The target is a bacterial DUF2237 domain-containing protein: MNKESQKNNEHLNVLGQKLEVCSCKPLTGWFRDGYCKYDSNDGGNHSICCIMDDNFLKYSKSQGNDLITPMPMYSFPGLKDGDHWCICLDRWRQALLDGLAPMVILEATNIKVLESVSLEKLKEYQFNKK

The starting design is an 83-residue minibinder with three helices: NEVEIFEDQADIATEEEAKEMYKIVMMTRQRYRRLLKRVKADDELSKSHKKEVKEIVEEWERNFDKMEKIITKRLKELKRNNQ

This is the structural model for those sequences.
Amino acid sequence: MNKESQKNNEHLNVLGQKLEVCSCKPLTGWFRDGYCKYDSNDGGNHSICCIMDDNFLKYSKSQGNDLITPMPMYSFPGLKDGDHWCICLDRWRQALLDGLAPMVILEATNIKVLESVSLEKLKEYQFNKK
Amino acid sequence: NEVEIFEDQADIATEEEAKEMYKIVMMTRQRYRRLLKRVKADDELSKSHKKEVKEIVEEWERNFDKMEKIITKRLKELKRNNQ
């Protein structure tokens, strides 16, 4: 298997650059290494790095995706406003349709997201910290 | 804190719930050990990122030690109460 091909596929963001860390505190990602890496075994496709807000968190819980309640046995701390997290792509797209999608950190969002959401749309939700 | 939240959950757990909590703690512990092994072997990760993950895993190992003691104690209490 070509290492360069796997490296590019696993380690690029939606801007075509090296994928940046999404969060280590809390430690996020399908592999819990802080990155929104893609894996075909990840049924939720946790490839989009978002900054949490209370409206999205309440919405997501109402839709059956409780991101608020701590589950310490799973090392899941419960998310709060301002936390960065690799969320399920379809949950982000659901929230988008209802006008409640959280802001996206493009540098930490996996290039695989572009298969489902255009870069132009993602830029509308780009989080820019002053 | 995470251990305190876990203890509160364990205090109200049924025997079946407590057995499941124990199983999940042990599973998550194993996932973290595999994570550290994977991160250590990854030549593309920076040294600083590897260090940060290692520190977080070590903190969670201490948390899992406490959680295992809590849930083991709870399971003993539940078995005694069922006799």
């Amino acid at each position: 298997m070509n290492k360069e091909s796997q490296k590019n596929n696993e380690h690029l963001n939606v801007l075509g650059q090296k994928l940046e860390v999404c969060s280590c505190k809390p430690l996020t990602g399908w592999f819990r290494d802080g990155y929104c890496k893609y894996d075909s075994n990840d049924g939720g496709n946790h490839s989009i790095c978002c900054i949490m807000d209370d409206n999205f968190l309440k919405y997501s819980k109402s839709q059956g995706n409780d991101l608020i309640t701590p589950m310490p046995m799973y090392s899941f701390p419960g998310l709060k406003d301002g936390d960065h997290w690799c969320i399920c792509l379809d949950r982000w797209r659901q929230a988008l349709l209802d006008g409640l999608a959280p802001m996206v950190i493009l540098e930490a969002t996996n290039i695989k997201v572009l298969e489902s959401v255009s870069l132009e749309k993602l830029k509308e939700y780009q989080f820019n910290k002053k | 804190n995470e251990v305190e939240i876990f203890e509160d959950q364990a205090d109200i757990a049924t025997e079946e719930e407590a057995k499941e909590m124990y199983k999940i703690v042990m599973m998550t512990r194993q996932r973290y050990r595999r994570l550290l092994k994977r991160v250590k072997a990854d030549d593309e990760l920076s040294k600083s990122h590897k260090k940060e993950v290692k520190e977080i895993v070590e903190e969670w190992e201490r948390n899992f030690d406490k959680m295992e003691k809590i849930i083991t104690k709870r399971l003993k209490e539940l078995k005694r109460n069922n006799q």

The site consists mostly of target loops, plus a helical stretch, P72, M73 and Y74, that offers nonpolar surface to all three binder helices. Binder helix 2 also runs past target W30 to D33, while helix 3 reaches target C24, L27 and Y35. All structures and binding effects here are computed rather than measured.

## Variant 1

Which binds more tightly, T28N+M67Q or the starting design? The starting design, by a wide predicted margin. Binder T28 hydrogen-bonds to the backbone of target M73 and rests on Y74, while binder M67 covers target P72. The variant cannot be placed reliably. Polar glutamine may suit the proline ring poorly, but this pair cannot separate the two substitutions.

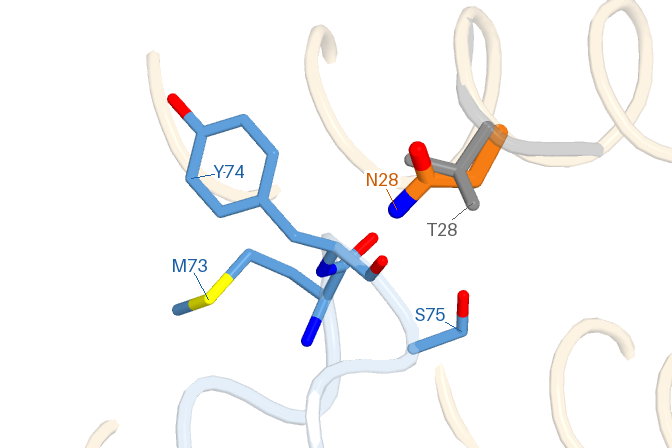
T28N overlaid on the earlier pose, with the old side chain gray, the new one orange, and target M73, Y74 and S75 blue. Each close-up shows one of several predicted models, with close polar atoms joined by dashes; a bond that most other predictions lack is treated as absent in the text.

## Variant 2

What happens when the binder carries H49W+I56W? Predicted binding deteriorates sharply. In helix 3, binder H49 hydrogen-bonds to the backbone of target D33 and touches Y35, and binder I56 lies against target C24 and L27. Two bulky tryptophans may overcrowd these loops, though no dependable structure confirms it.

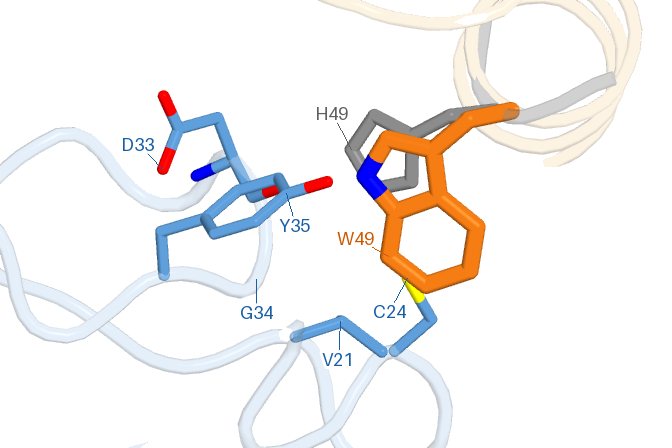
H49W overlaid on the earlier pose, near target C24, D33 and Y35.

## Variant 3

Does I5M+L45M do anything to binding? Yes, it is predicted to weaken it, so the starting design stays. Binder I5, in helix 1, spans target P70 and P72, whereas methionine keeps only P70. In the binder's loop, L45 rests on target Y35, which M45 merely grazes. Branched side chains seem to fit these surfaces better than flexible methionine.

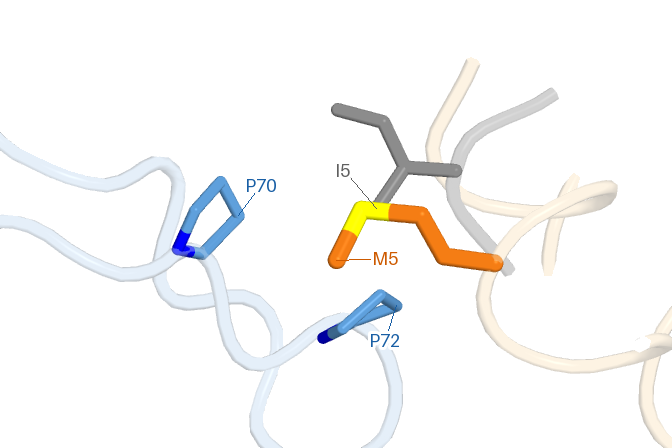
I5M beside target P70 and P72.

## Variant 4

What would you anticipate from T28N+V57I? An improvement is predicted, and this becomes the best design so far. Binder N28 keeps the hydrogen bond to target M73 but gives up packing on Y74, and binder I57, in helix 3, now brushes target R32. Binder L35 also shifts from target D33 to F31. These contacts do not clearly explain the gain. Since T28N is tolerated here, M67Q looks the likelier cause of the first variant's decline.

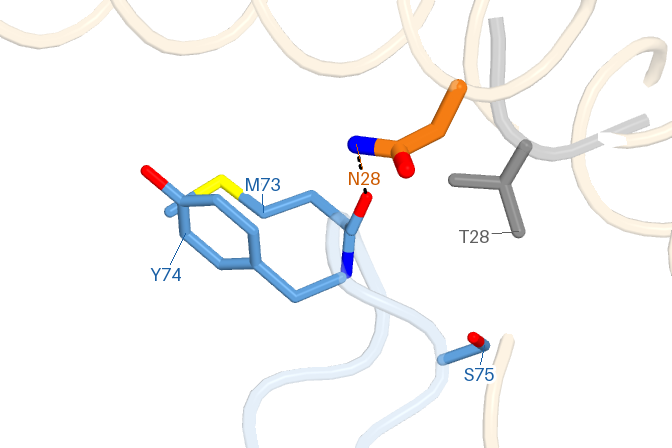
T28N beside target M73, Y74 and S75.

## Variant 5

Does F6Y+R31V compromise binding relative to the best design so far? Yes, severely in the prediction, which leaves the binder's placement uncertain. Binder F6 sits on target P72 and M73, where an added hydroxyl may be costly to bury. Binder R31 hydrogen-bonds to the backbone of target W30, something a valine side chain cannot do.

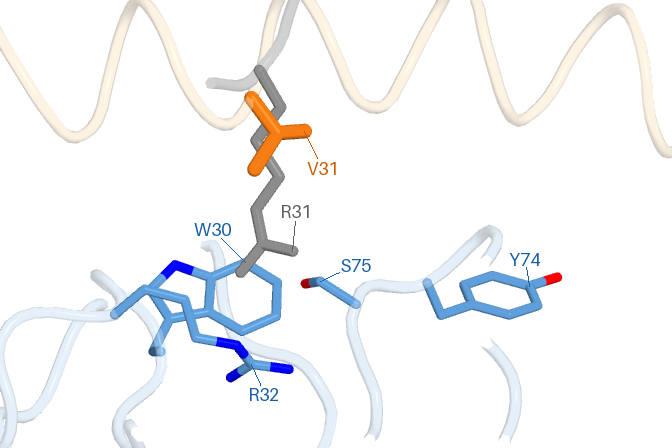
R31V overlaid on the earlier pose, near target W30 and R32.

## Variant 6

Which holds the target more tightly, N28F+R38K+W60F or the best design so far? The latter is predicted to, by far. Binder N28 bonds to target M73, binder R38 leans on target F31, and binder W60 covers target P72 and S75. The new arrangement is uncertain, but phenylalanine at 28 has no hydrogen-bonding group, one plausible cost among several.

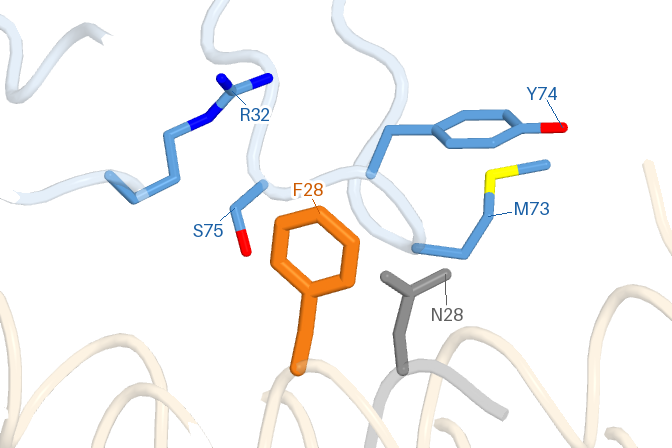
N28F beside target R32, M73, Y74 and S75.

## Variant 7

How does binding respond to R31P+R38A+E44L? It is expected to fall steeply, and no reliable complex emerges. Proline probably disturbs binder helix 2 while removing the bond to target W30, and alanine at 38 may not reach target F31. Binder E44, in the loop, only skims target H11 and K18 beforehand.

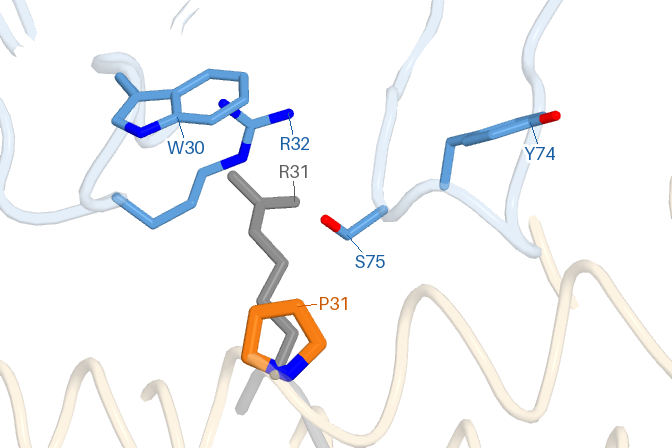
R31P overlaid on the earlier pose, near target W30 and R32.

## Variant 8

Does F6L+I24V affect binding at all? Yes, it greatly weakens modelled binding. Leucine at binder position 6 keeps target P72 but loses M73, and binder F64 loses M73 too, although binder V25 gains it. Binder V24 still touches target M73 and Y74, as isoleucine does. Both substitutions shrink a side chain, so thinner packing around the target methionine is a reasonable explanation.

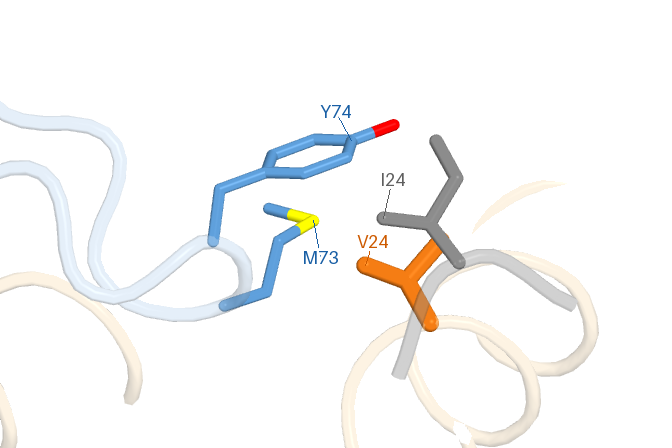
I24V beside target M73 and Y74.

## Variant 9

If you tried I24S+N28L+M67I, what would you expect? The computed result is a large decline, with no trustworthy pose. Serine would strip away much of binder I24's nonpolar contact with target M73 and Y74. Leucine at 28 lacks the amide for bonding to the target backbone, and isoleucine at 67 has less reach toward target P72.

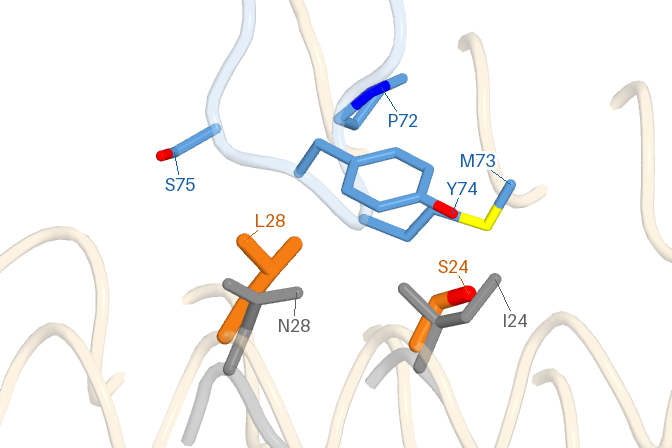
I24S+N28L overlaid on the earlier pose, near target P72 to S75.

## Variant 10

Compare L45V+E52W with the best design so far: which binds better? The existing design is predicted to be far ahead. Binder L45 meets target Y35, and binder E52 meets target C24. Valine may fall short and tryptophan may crowd the site, but the variant's position is too uncertain to tell.

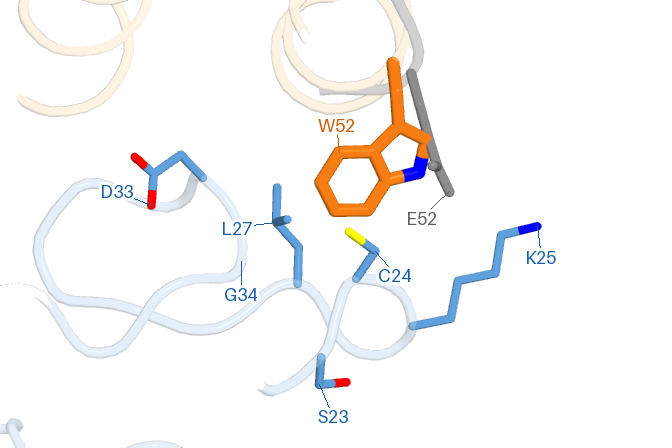
E52W overlaid on the earlier pose, near target C24, K25 and L27.

## Variant 11

What becomes of binding with R31Y+W60T? It drops heavily in the prediction, and the binder finds no convincing placement. A rigid tyrosine may miss the bond that binder R31 makes to target W30, while threonine offers little of the surface that binder W60 lays on target P72 and S75.

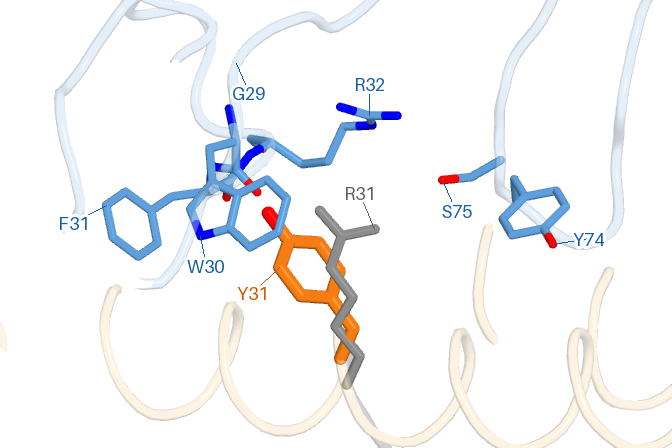
R31Y overlaid on the earlier pose, near target W30, F31 and R32.

## Variant 12

Does I24F+L35V+V39R make any difference? Yes, predicted binding is much weaker. Along helix 2, binder I24 contacts target M73 and Y74, binder L35 contacts target F31 and R32, and binder V39 grazes target D33. Arginine might seem a good partner for that aspartate, but no credible pose supports the pairing. Resizing three side chains on one helix face may spoil its fit.

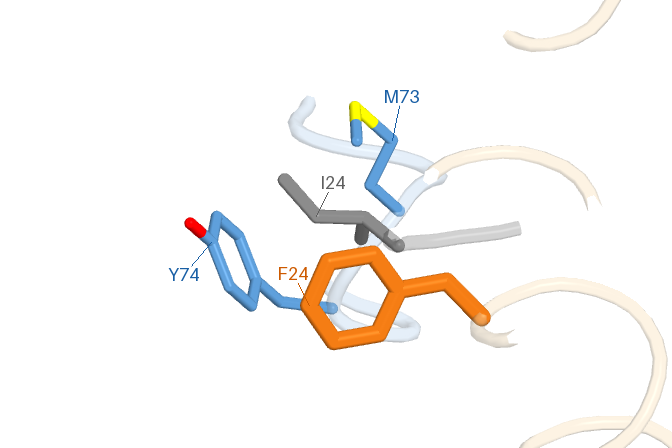
I24F beside target M73 and Y74.

## Variant 13

What outcome would you anticipate for H49L+I57Y+W60Y? Predicted binding improves, and all three helix 3 substitutions are carried forward. Binder L49 gives up histidine's bond to target D33 but packs against C24 and Y35. Where binder I57 hardly reaches the target, Y57 lies on target L27 and hydrogen-bonds to the backbone of F31 and R32. Binder Y60 keeps target S75 while letting go of P72. The combination of ring and hydroxyl at 57 is an appealing explanation, though no variant isolates it.

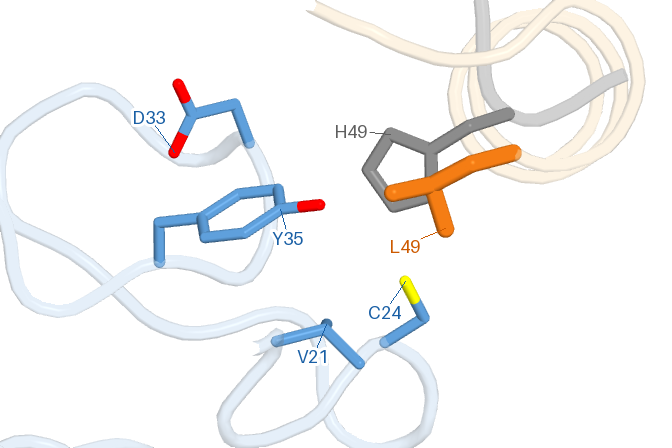
H49L beside target C24, D33 and Y35.

## Variant 14

Does E2L+V25M compromise binding? No, it is a predicted improvement and becomes the best design so far. Binder E2 touches target P72 and P77, whereas L2 settles against P72, S75 and F76, a largely nonpolar patch that plausibly prefers leucine to a charge. Binder M25, in helix 2, contacts target M73 just as valine does. Either substitution, or both, could supply the gain.

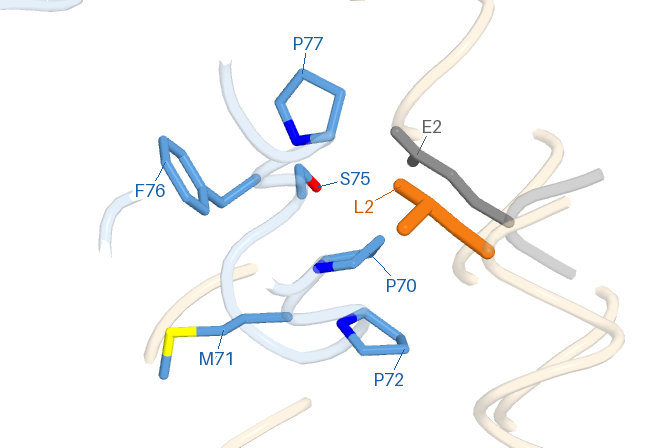
E2L beside target P72, S75, F76 and P77.

## Variant 15

Which binds more tightly, L35K+L49H or the best design so far? Neither; they are predicted to be about equal, so the variant is not kept. Binder K35 retains target R32, loses F31 and bonds to the backbone of W30, while binder R31 loses its own bond there. Binder H49 keeps target Y35 and regains the bond to D33. These exchanges may roughly cancel.

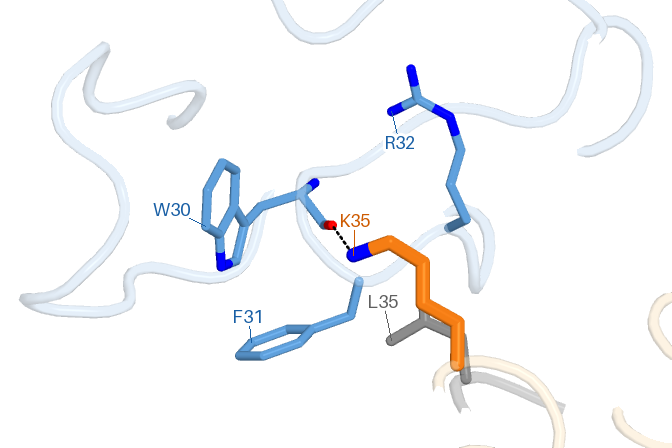
L35K beside target W30, F31 and R32.

## Variant 16

What happens with L2V+I5M+Q9V in helix 1? Modelled binding deteriorates greatly. Binder V2 holds target P72 but loses S75 and F76, and binder V9 loses glutamine's faint touch on target P72. Binder M5 again keeps only target P70. Together, the substitutions appear to leave this proline-rich stretch poorly covered.

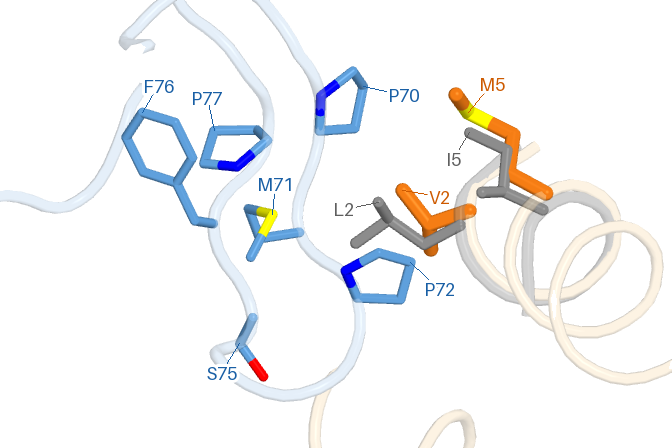
L2V+I5M beside target P70, P72, S75 and F76.

## Variant 17

Does L2V+Y60L change binding? Yes, it is predicted to weaken it substantially. Binder V2 touches target P72 and P77 but again misses S75 and F76. Binder Y60 rests on target L27 and S75 in the best design so far, while L60 only brushes S75. Both replacements seem too small for their places.

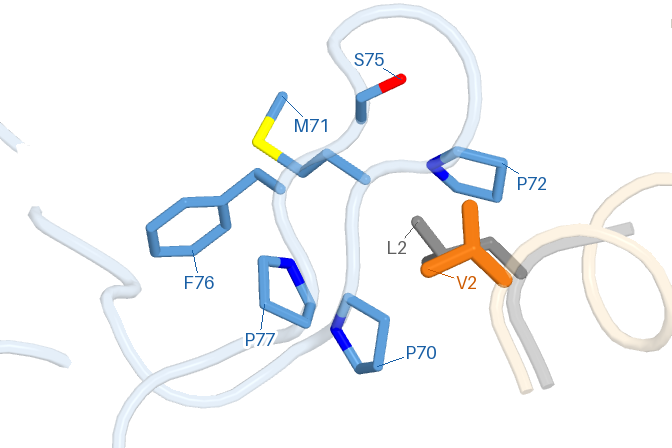
L2V beside target P72, S75, F76 and P77.

## Variant 18

What would you expect of R38Y+E52V+Y60S? A steep decline is predicted. Binder R38 lies on target F31 and by now forms a salt bridge with D33, binder E52 meets target C24, and binder Y60 covers target L27 and S75. None of the replacements keeps a steady contact. Binder L2 also loses target F76, and binder Y32 loses target Y74, suggesting that the wider interface loosens.

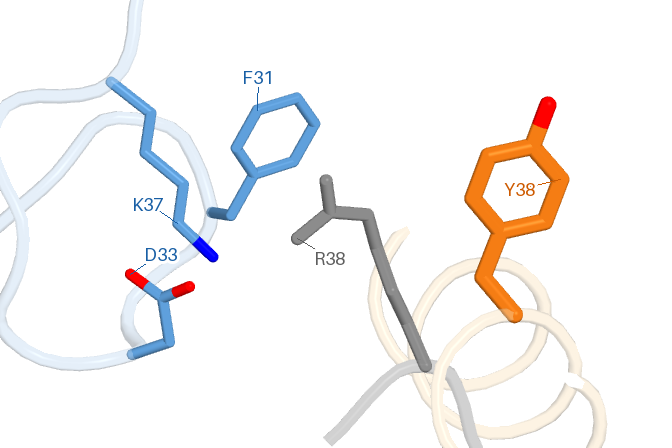
R38Y beside target F31, D33 and K37.

## Variant 19

Does Q9W+Y32W+F64H compromise binding? Yes, the predicted loss is large, and the pose is unreliable. Binder Y32 hydrogen-bonds to the backbone of target Y74 and packs against Y74 and S75, a fit that tryptophan may not reproduce. Binder Q9 lightly touches target P72, and binder F64 target M73 and S75, so added bulk at 9 or polarity at 64 could also contribute.

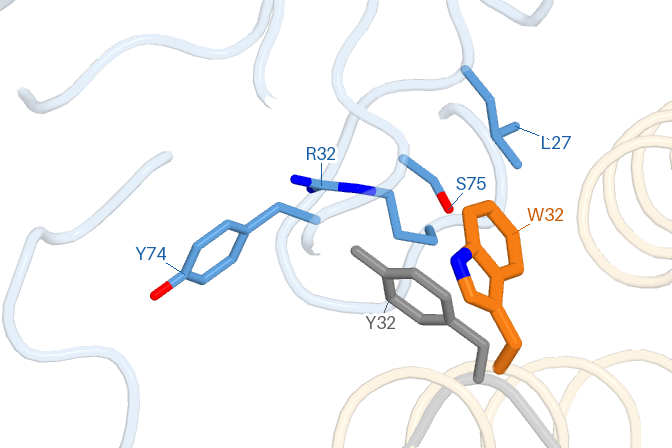
Y32W overlaid on the earlier pose, near target L27, R32, Y74 and S75.

## The resulting design

The best design overall carries E2L+V25M+T28N+H49L+V57Y+W60Y and is predicted to bind far better than the start: NLVEIFEDQADIATEEEAKEMYKIMMMNRQRYRRLLKRVKADDELSKSLKKEVKEIYEEYERNFDKMEKIITKRLKELKRNNQ

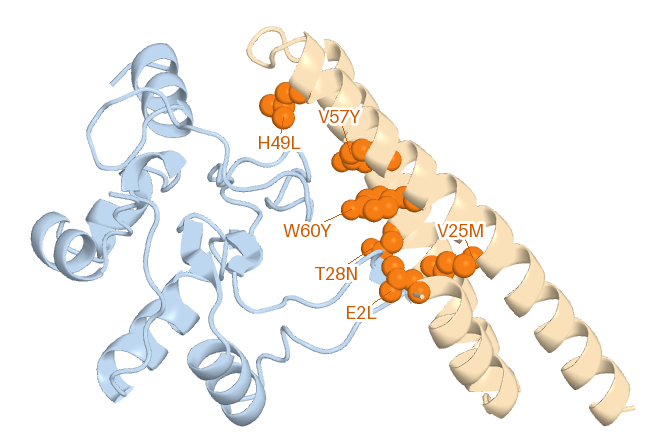
The final complex, with the target pale blue, the binder pale orange and side chains that differ from the start as orange spheres.

The predictions favor generous nonpolar cover over target P70 to F76, supplied by binder L2, I5, F6, M21, I24, M25 and M67. They also favor side chains that can hydrogen-bond to the target's backbone: binder N28, R31, Y32 and Y57 reach target M73, W30, Y74 and R32, respectively.

Across the target's loops, the favored design sets an aromatic ring at binder position 60 against target L27 and S75, binder I56 against target C24 and L27, leucines at 45 and 49 against target Y35, and binder R38 beside target F31 and D33. Binder positions 35 and 49 have some latitude, accepting lysine and histidine together.

Variants fare poorly in the predictions when they shorten packing side chains at binder positions 2, 6, 24 or 45, put methionine at 5, remove the ring at 60, make 28 nonpolar, replace R31, or introduce tryptophan at 32, 49, 52 or 56. Because every variant combines substitutions, these are inferred preferences rather than isolated effects.